The target was a transposon-transfer assisting family protein from Eubacteriales, or possibly one domain of it.

Target sequence: MMFTVEEMNLIRAMDHTCRRMAIFDIKTSIPNIEDHELKELCEKALKKISAMTDADFAAIDFAVYEEVEENE

Its binding site was a largely helical surface, and the binder was a nanobody.

Starting nanobody: QLQLVESGGGLVQAGGSMRLSCAASGTSFIQAMGWHRQAPGKQRELVARIGNGEAAYDDSVKGRFTISRDNTKNTVYLQMNSLKVEDTAVYYCAAVVIEFNGRIVSRKEYWGQGTQVTVSS

Structure prediction before any mutation:
């Protein structure tokens, strides 16, 4: 499953310790979002995370090895 | 700002049960509430978290602990059954508030003062 840069940044801000936690943070945030584009971003990310297995999600490296933000 | 007040800790024998409560006050929308614990000499660890109906548990407490939330009171409960000596810790209530400013996401955690749970053999 491939995430866009915006989706990756969203997930990185959430609790991404496991798939269930990321779903938790995103899903509980959606009712509180007024911005249509941001709500759509959250819904797209949620759909992708929901479609993968726990093992697939656990294999994603959100932290140090993100190519776009690796400057340190 | 958000304030969390825990209650219900104490001393219990192994095999016993205990219920913790935590009430949140403030005006922020709370995406999730939960419990963490810290045993002497260890790092604080997640025990359970609950959003709007869905719960997650650390494997060490699954089947023994039940988290529940009353959204009308902004209160979270932790029912702890079949307690073991290794459950001895200070238990902290936590609340998660997630805010958006444009595309910038701010995730904040708020913590209670902690309540001691001691399980004796």
């Amino acid at each position: 499953m491939m995430f866009t840069v915006e989706e990756m940044n969203l997930i990185r801000a959430m609790d991404h310790t496991c798939r269930r936690m990321a779903i938790f943070d995103i899903k509980t945030s959606i009712p509180n979002i007024e911005d249509h584009e941001l709500k759509e971003l959250c819904e797209k990310a949620l759909k992708k995370i929901s479609a993968m297995t726990d093992a697939d999600f656990a294999a994603i490296d959100f932290a140090v090895y993100e190519e776009v933000e690796e400057n340190e | 700002q958000l304030q969390l007040v825990e209650s219900g800790g104490g001393l219990v024998q192994a095999g016993g049960s205990m219920r913790l409560s935590c009430a949140a006050s403030g005006t922020s929308f709370i995406q999730a509430m939960g419990w963490h614990r810290q045993a002497p000499g260890k790092q604080r660890e997640l025990v359970a978290r609950i959003g709007n109906g869905e719960a997650a548990y650390d494997d060490s407490v699954k089947g023994r602990f039940t988290i529940s939330r009353d959204n009308t009171k902004n209160t979270v409960y932790l029912q702890m059954n079949s307690l073991k000596v290794e459950d001895t810790a200070v238990y902290y209530c936590a609340a998660v508030v997630i805010e958006f400013n444009g595309r910038i996401v701010s995730r904040k955690e708020y913590w209670g003062q902690g309540t001691q749970v001691t399980v004796s053999s």

The site combined hydrophobic target residues, including M14, M21, F24, I33 and L38, with polar T28, S29 and N32 and charged D15, R20, D25 and K27. Numbering runs sequentially along each chain, without an antibody scheme. Every structure and effect on binding was a computational prediction, and nothing was measured. Each trial mutated the best design so far, called the parent sequence, and was compared with it.

Trial 1 made I50W in the binder's CDR2 loop, where isoleucine grazed target F24. With this mutation, predicted binding held about steady, and the parent sequence stayed. The tryptophan found no lasting contact, although binder N52 now rested against target T28. The extra bulk apparently added little to the interface.

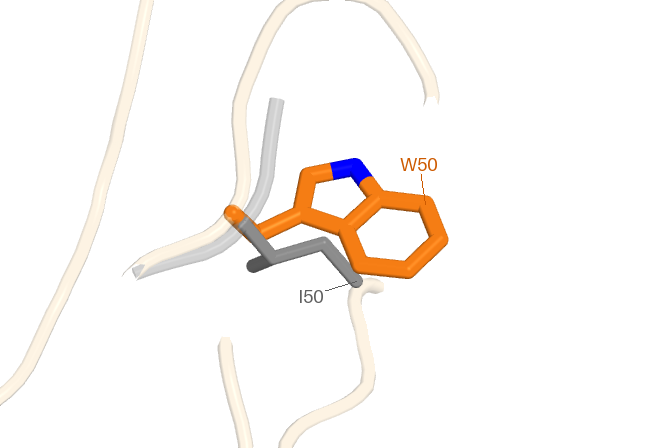
I50W is shown with the old binder laid onto the new pose, the old side chain gray and the new orange; target residues, otherwise blue, are too distant to appear. In every panel, a dashed line is a polar contact in that particular model; a bond that most other predictions lack is treated as absent in the text.

Trial 2 tested F29Y in CDR1, whose phenylalanine lay against target N32. The modelled interface was about as good as before, and the mutation was set aside. Tyrosine kept that contact, and binder R49 gained a salt bridge to target D25. The two aromatic rings seemed interchangeable here.

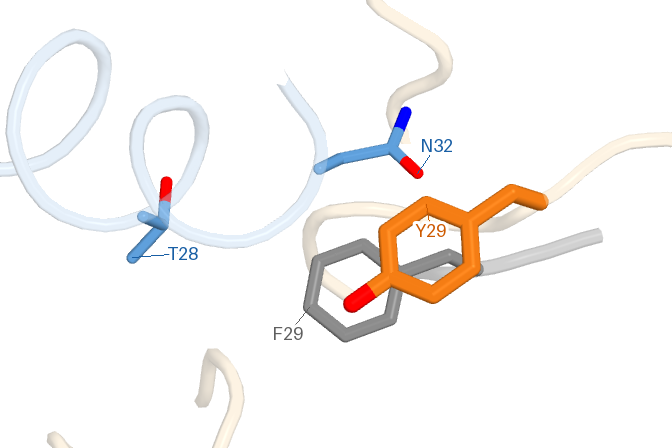
F29Y is shown beside target T28 and N32.

Trial 3 reversed a charge with E54K, at a CDR2 glutamate that brushed target F24. The change was predicted to hurt binding and was dropped. The variant could not be placed reliably, but repulsion from nearby target K27 was one possible cause.

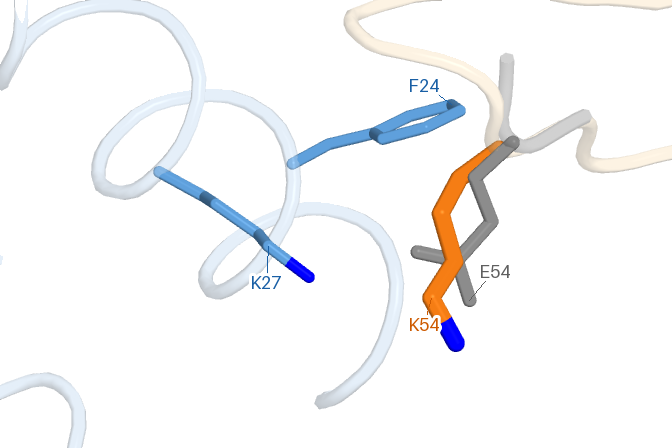
E54K is overlaid on the earlier pose, near target F24 and K27.

Trial 4, R49Y/R107K, replaced two arginines. Binder R49 had formed a salt bridge with target D15 and leaned on F24, while R107, in CDR3, had paired with target D25 and touched M14. Compared with the parent sequence, the variant lost predicted affinity and was rejected. No dependable pose emerged. Disrupted charge pairing was plausible, although this trial could not divide the blame.

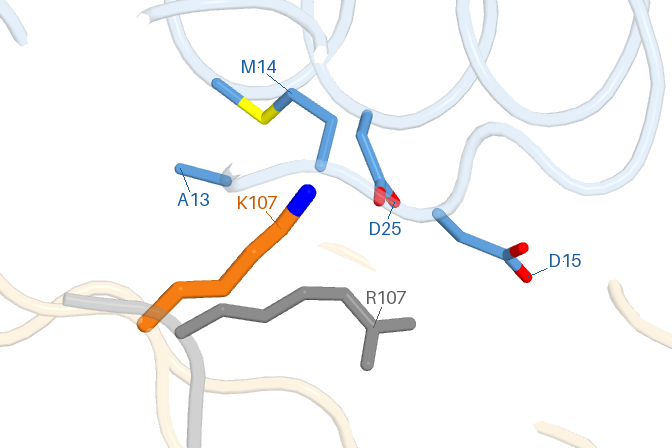
R107K is overlaid on the earlier pose, among target A13, M14, D15 and D25.

Trial 5 combined A55K/I98H. The CDR2 alanine had skimmed target F24, and the CDR3 isoleucine had sat against target M14 and D25. With both introduced, expected binding was roughly unchanged, and neither was kept. The pose was uncertain, so the tie was weak evidence that histidine could fill the isoleucine's role.

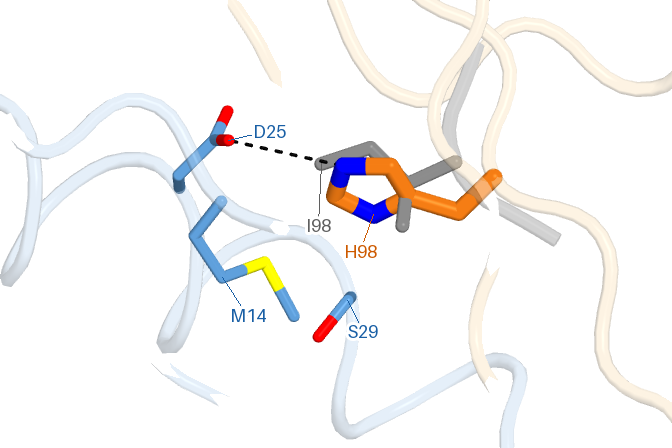
I98H is shown with target M14, D25 and S29.

Trial 6, G51Y/R103Y, changed a CDR2 glycine lightly touching target F24 and T28, and a CDR3 arginine salt-bridged to target E6 and E37. The computed interface was poorer, so the parent sequence remained. No trustworthy contacts were available. A ring in place of glycine might have crowded the loop, but neither tyrosine was tested alone.

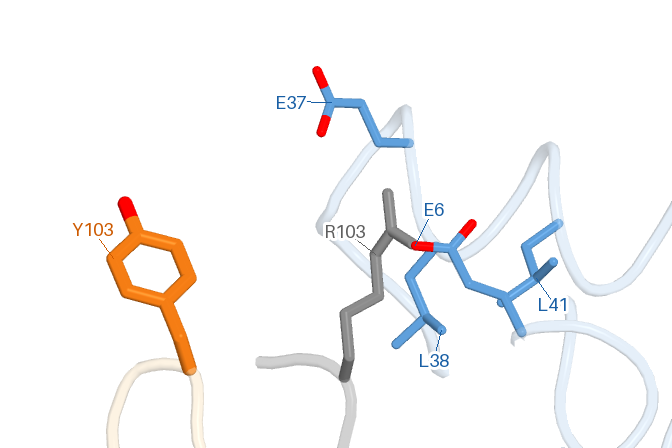
R103Y is overlaid on the earlier pose, near target E6, E37, L38 and L41.

Trial 7 made R107Y alone, replacing the arginine that met target M14 and D25. The mutation weakened modelled binding and was discarded. Although the new arrangement was unclear, a neutral ring would presumably have left the target aspartate without its charge partner.

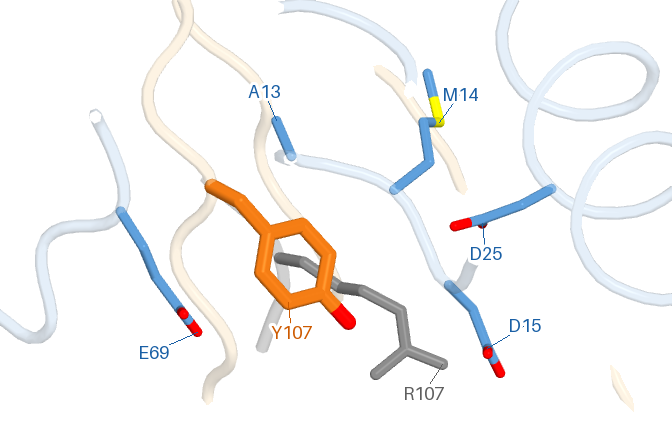
R107Y is shown with target A13, M14, D15, D25 and E69.

Trial 8 put a small polar residue at the same position, R107S. Relative to the parent sequence, predicted affinity fell, and serine was not retained. The pose was again unreliable. Losses with both a large and a small neutral residue suggested a need for arginine's charge or shape.

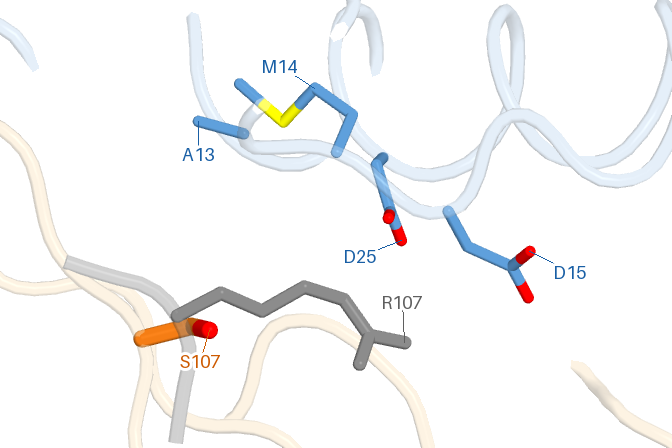
R107S is overlaid on the earlier pose, beside target A13, M14, D15 and D25.

Trial 9, I50L/I98R, altered the isoleucine at the edge of target F24 and the one against target M14 and D25. Together the mutations gave looser predicted binding and were abandoned. Without a credible pose, the cause stayed open. Arginine may have suited the methionine contact poorly despite the nearby aspartate, or leucine may have disturbed CDR2.

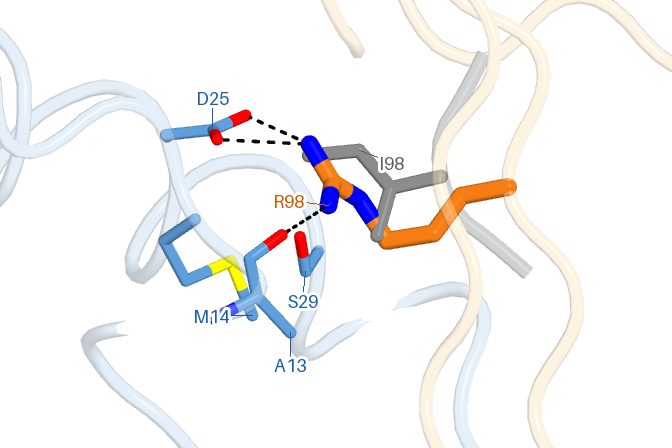
I98R is shown among target A13, M14, D25 and S29.

Trial 10, F29I/R103S, removed the ring beside target N32 and the arginine paired with target E6 and E37. The modelled interface came out about level, leaving the parent sequence in place. Binder I29 only grazed N32, and S103 had no stable partner. This suggested that those two salt bridges contributed little, as often happens when charges are exposed to water.

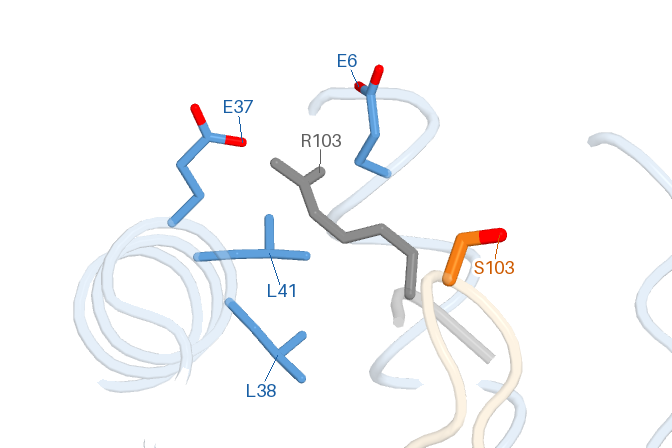
R103S is shown with target E6, E37, L38 and L41.

Trial 11 made E54I, at the glutamate that had only brushed target F24. The change was predicted to help binding, and this variant became the parent sequence. Isoleucine nestled against target F24, K27 and T28. Binder Q31 and N52 also gained hydrogen bonds to the backbone of target T28, and Q31 another to target N32. An aromatic ring, a lysine's carbon stem and a threonine's methyl group can form a greasy patch, which probably suited isoleucine better than either glutamate or lysine.

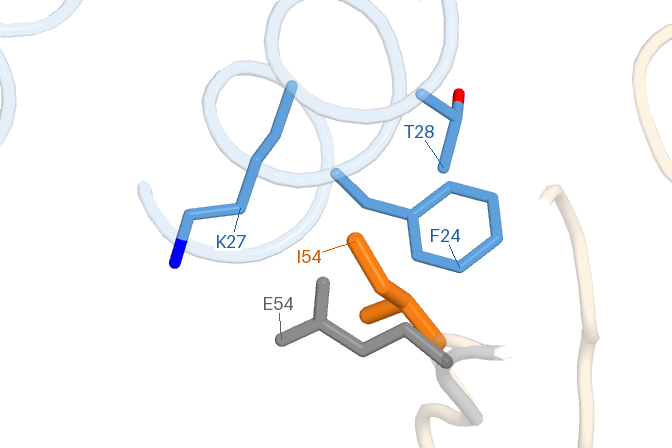
E54I is shown with target F24, K27 and T28, the old binder laid onto the new pose.

Trial 12 tested R49S/V105I. In the new parent sequence, R49 bridged both target D15 and D25 while touching F24, and V105 in CDR3 lay on target A13. The variant showed a large loss of predicted affinity and was rejected. It had no reliable pose. Removing the double salt bridge seemed the likelier cause, but R49 was never mutated alone, and the larger isoleucine could have contributed.

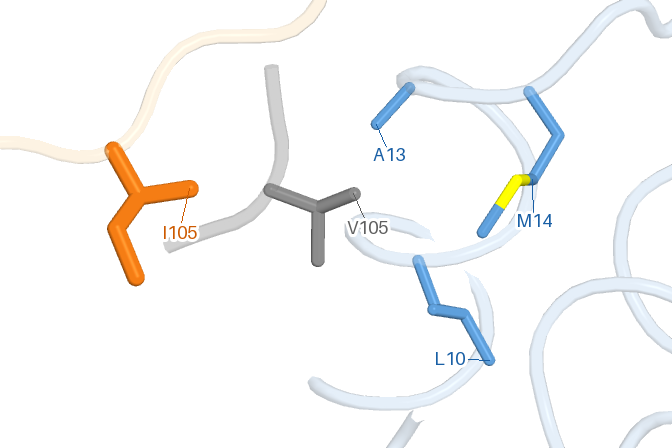
V105I is overlaid on the earlier pose, near target L10, A13 and M14.

Trial 13 isolated R107K, at an arginine that now pressed against target M14 and D15 and paired with both D15 and D25. With lysine, modelled binding became far looser, so arginine stayed. The new contacts could not be trusted, but positive charge alone was evidently insufficient. Arginine's longer reach and broad, flat tip may have engaged both aspartates as lysine, tyrosine and serine could not.

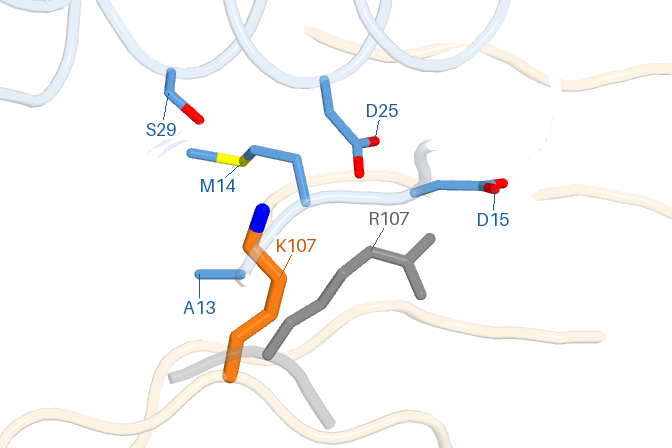
R107K is overlaid on the earlier pose, with target A13, M14, D15, D25 and S29.

Trial 14 combined A56L/K108R. The CDR2 alanine had rested on target F24, while the CDR3 lysine had no persistent target contact. The computed interface improved, and both mutations entered the parent sequence. Leucine spread across target R20, M21 and F24, whereas binder R108 still lacked a partner. Greater hydrophobic burial was the natural explanation, although an indirect effect of K108R could not be excluded.

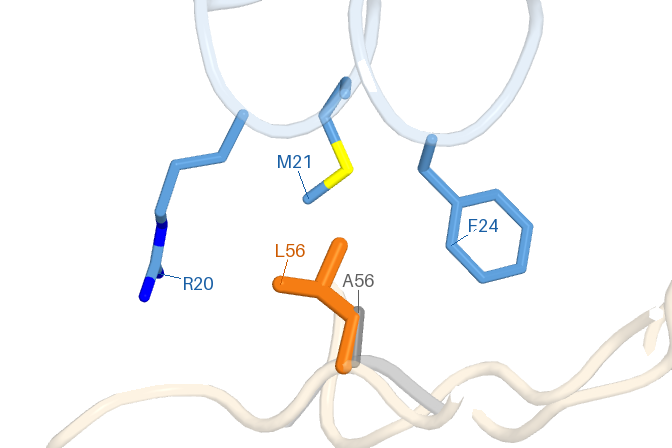
A56L is shown beside target R20, M21 and F24.

Trial 15 made A55T/R103G. By then binder A55 had no regular contact, while R103 lay against target E37 and formed salt bridges with it and E6. The pair helped predicted binding and was carried forward. Threonine just reached target F24, and glycine held no contact, so the contacts did not explain the gain. As in trial 10, the salt bridges appeared dispensable.

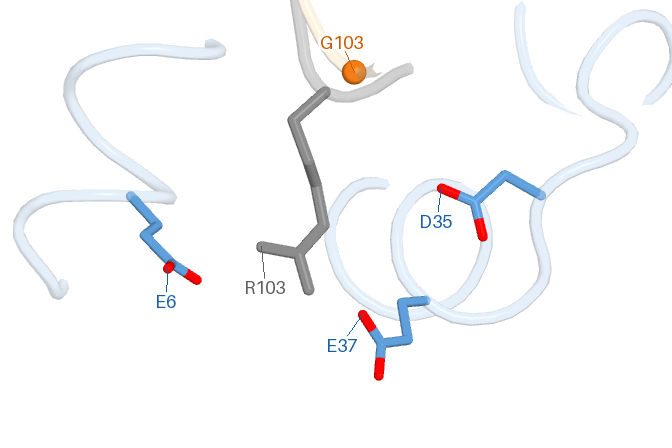
R103G is shown with target E6, D35 and E37.

Trial 16, L56I, exchanged the leucine covering target R20, M21 and F24 for its isomer. Against the parent sequence, expected affinity dropped, and leucine was kept. Isoleucine touched the same three residues, but the salt bridge from binder framework D59 to target R20 disappeared. Branching closer to the backbone may have shifted the local fit enough to separate that pair.

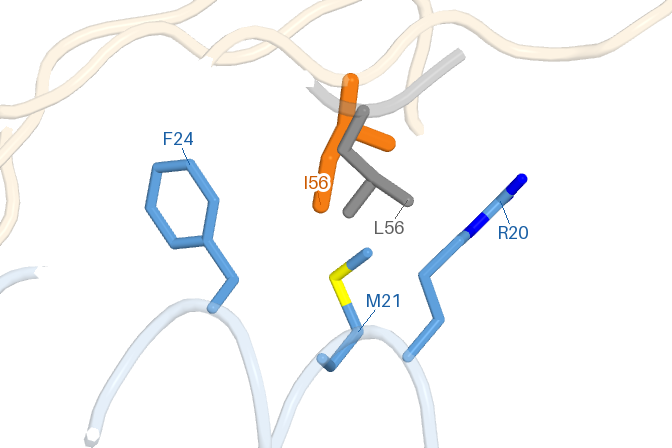
L56I is shown against target R20, M21 and F24.

Trial 17 made I50K, where isoleucine still only skimmed target F24. The mutation was predicted to hurt binding badly and was discarded. Lysine skimmed F24 too, and binder R107 gained packing against target D25, but binder Q31 lost its hydrogen bonds to target T28, N32 and the D25 backbone. Since tryptophan had been tolerated earlier, position 50 may have needed a hydrophobic residue to support the binder's own loops.

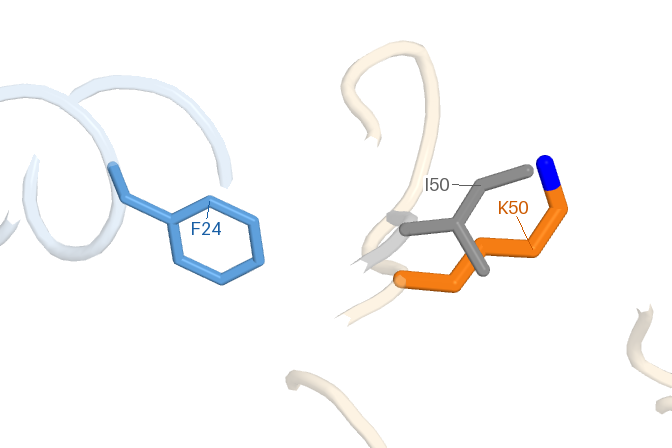
I50K is shown near target F24.

The best design was the one from trial 15, carrying E54I/A55T/A56L/R103G/K108R. It was predicted to bind far better than the starting nanobody, with moderate confidence in its modelled interface.

Final nanobody: QLQLVESGGGLVQAGGSMRLSCAASGTSFIQAMGWHRQAPGKQRELVARIGNGITLYDDSVKGRFTISRDNTKNTVYLQMNSLKVEDTAVYYCAAVVIEFNGGIVSRREYWGQGTQVTVSS

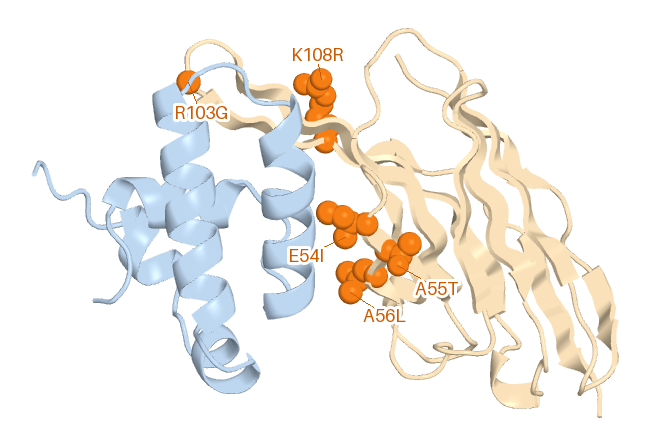
The final complex is shown with the target pale blue, the binder pale orange and the side chains that differ from the start as orange spheres.

Taken together, the predictions favored a binder that combined charge pairing at target D15 and D25 with hydrophobic cover around target F24. Arginine at binder position 107 had the firmest support, while the case for R49 rested on its contacts and on double mutations. Around F24, they favored isoleucine at 54 and leucine at 56, with binder D59 free to pair with target R20.

The final model also used binder Q31 and N52 for hydrogen bonds around target T28, and hydrophobic I98, F100 and V105 to cover target A13, M14, I33 and L38, although none of these was tested alone. Binder position 29 tolerated some variation, and 103 needed no positive charge. The changes to avoid were replacing R107, even with lysine, placing lysine at 50 or 54, and swapping L56 for isoleucine.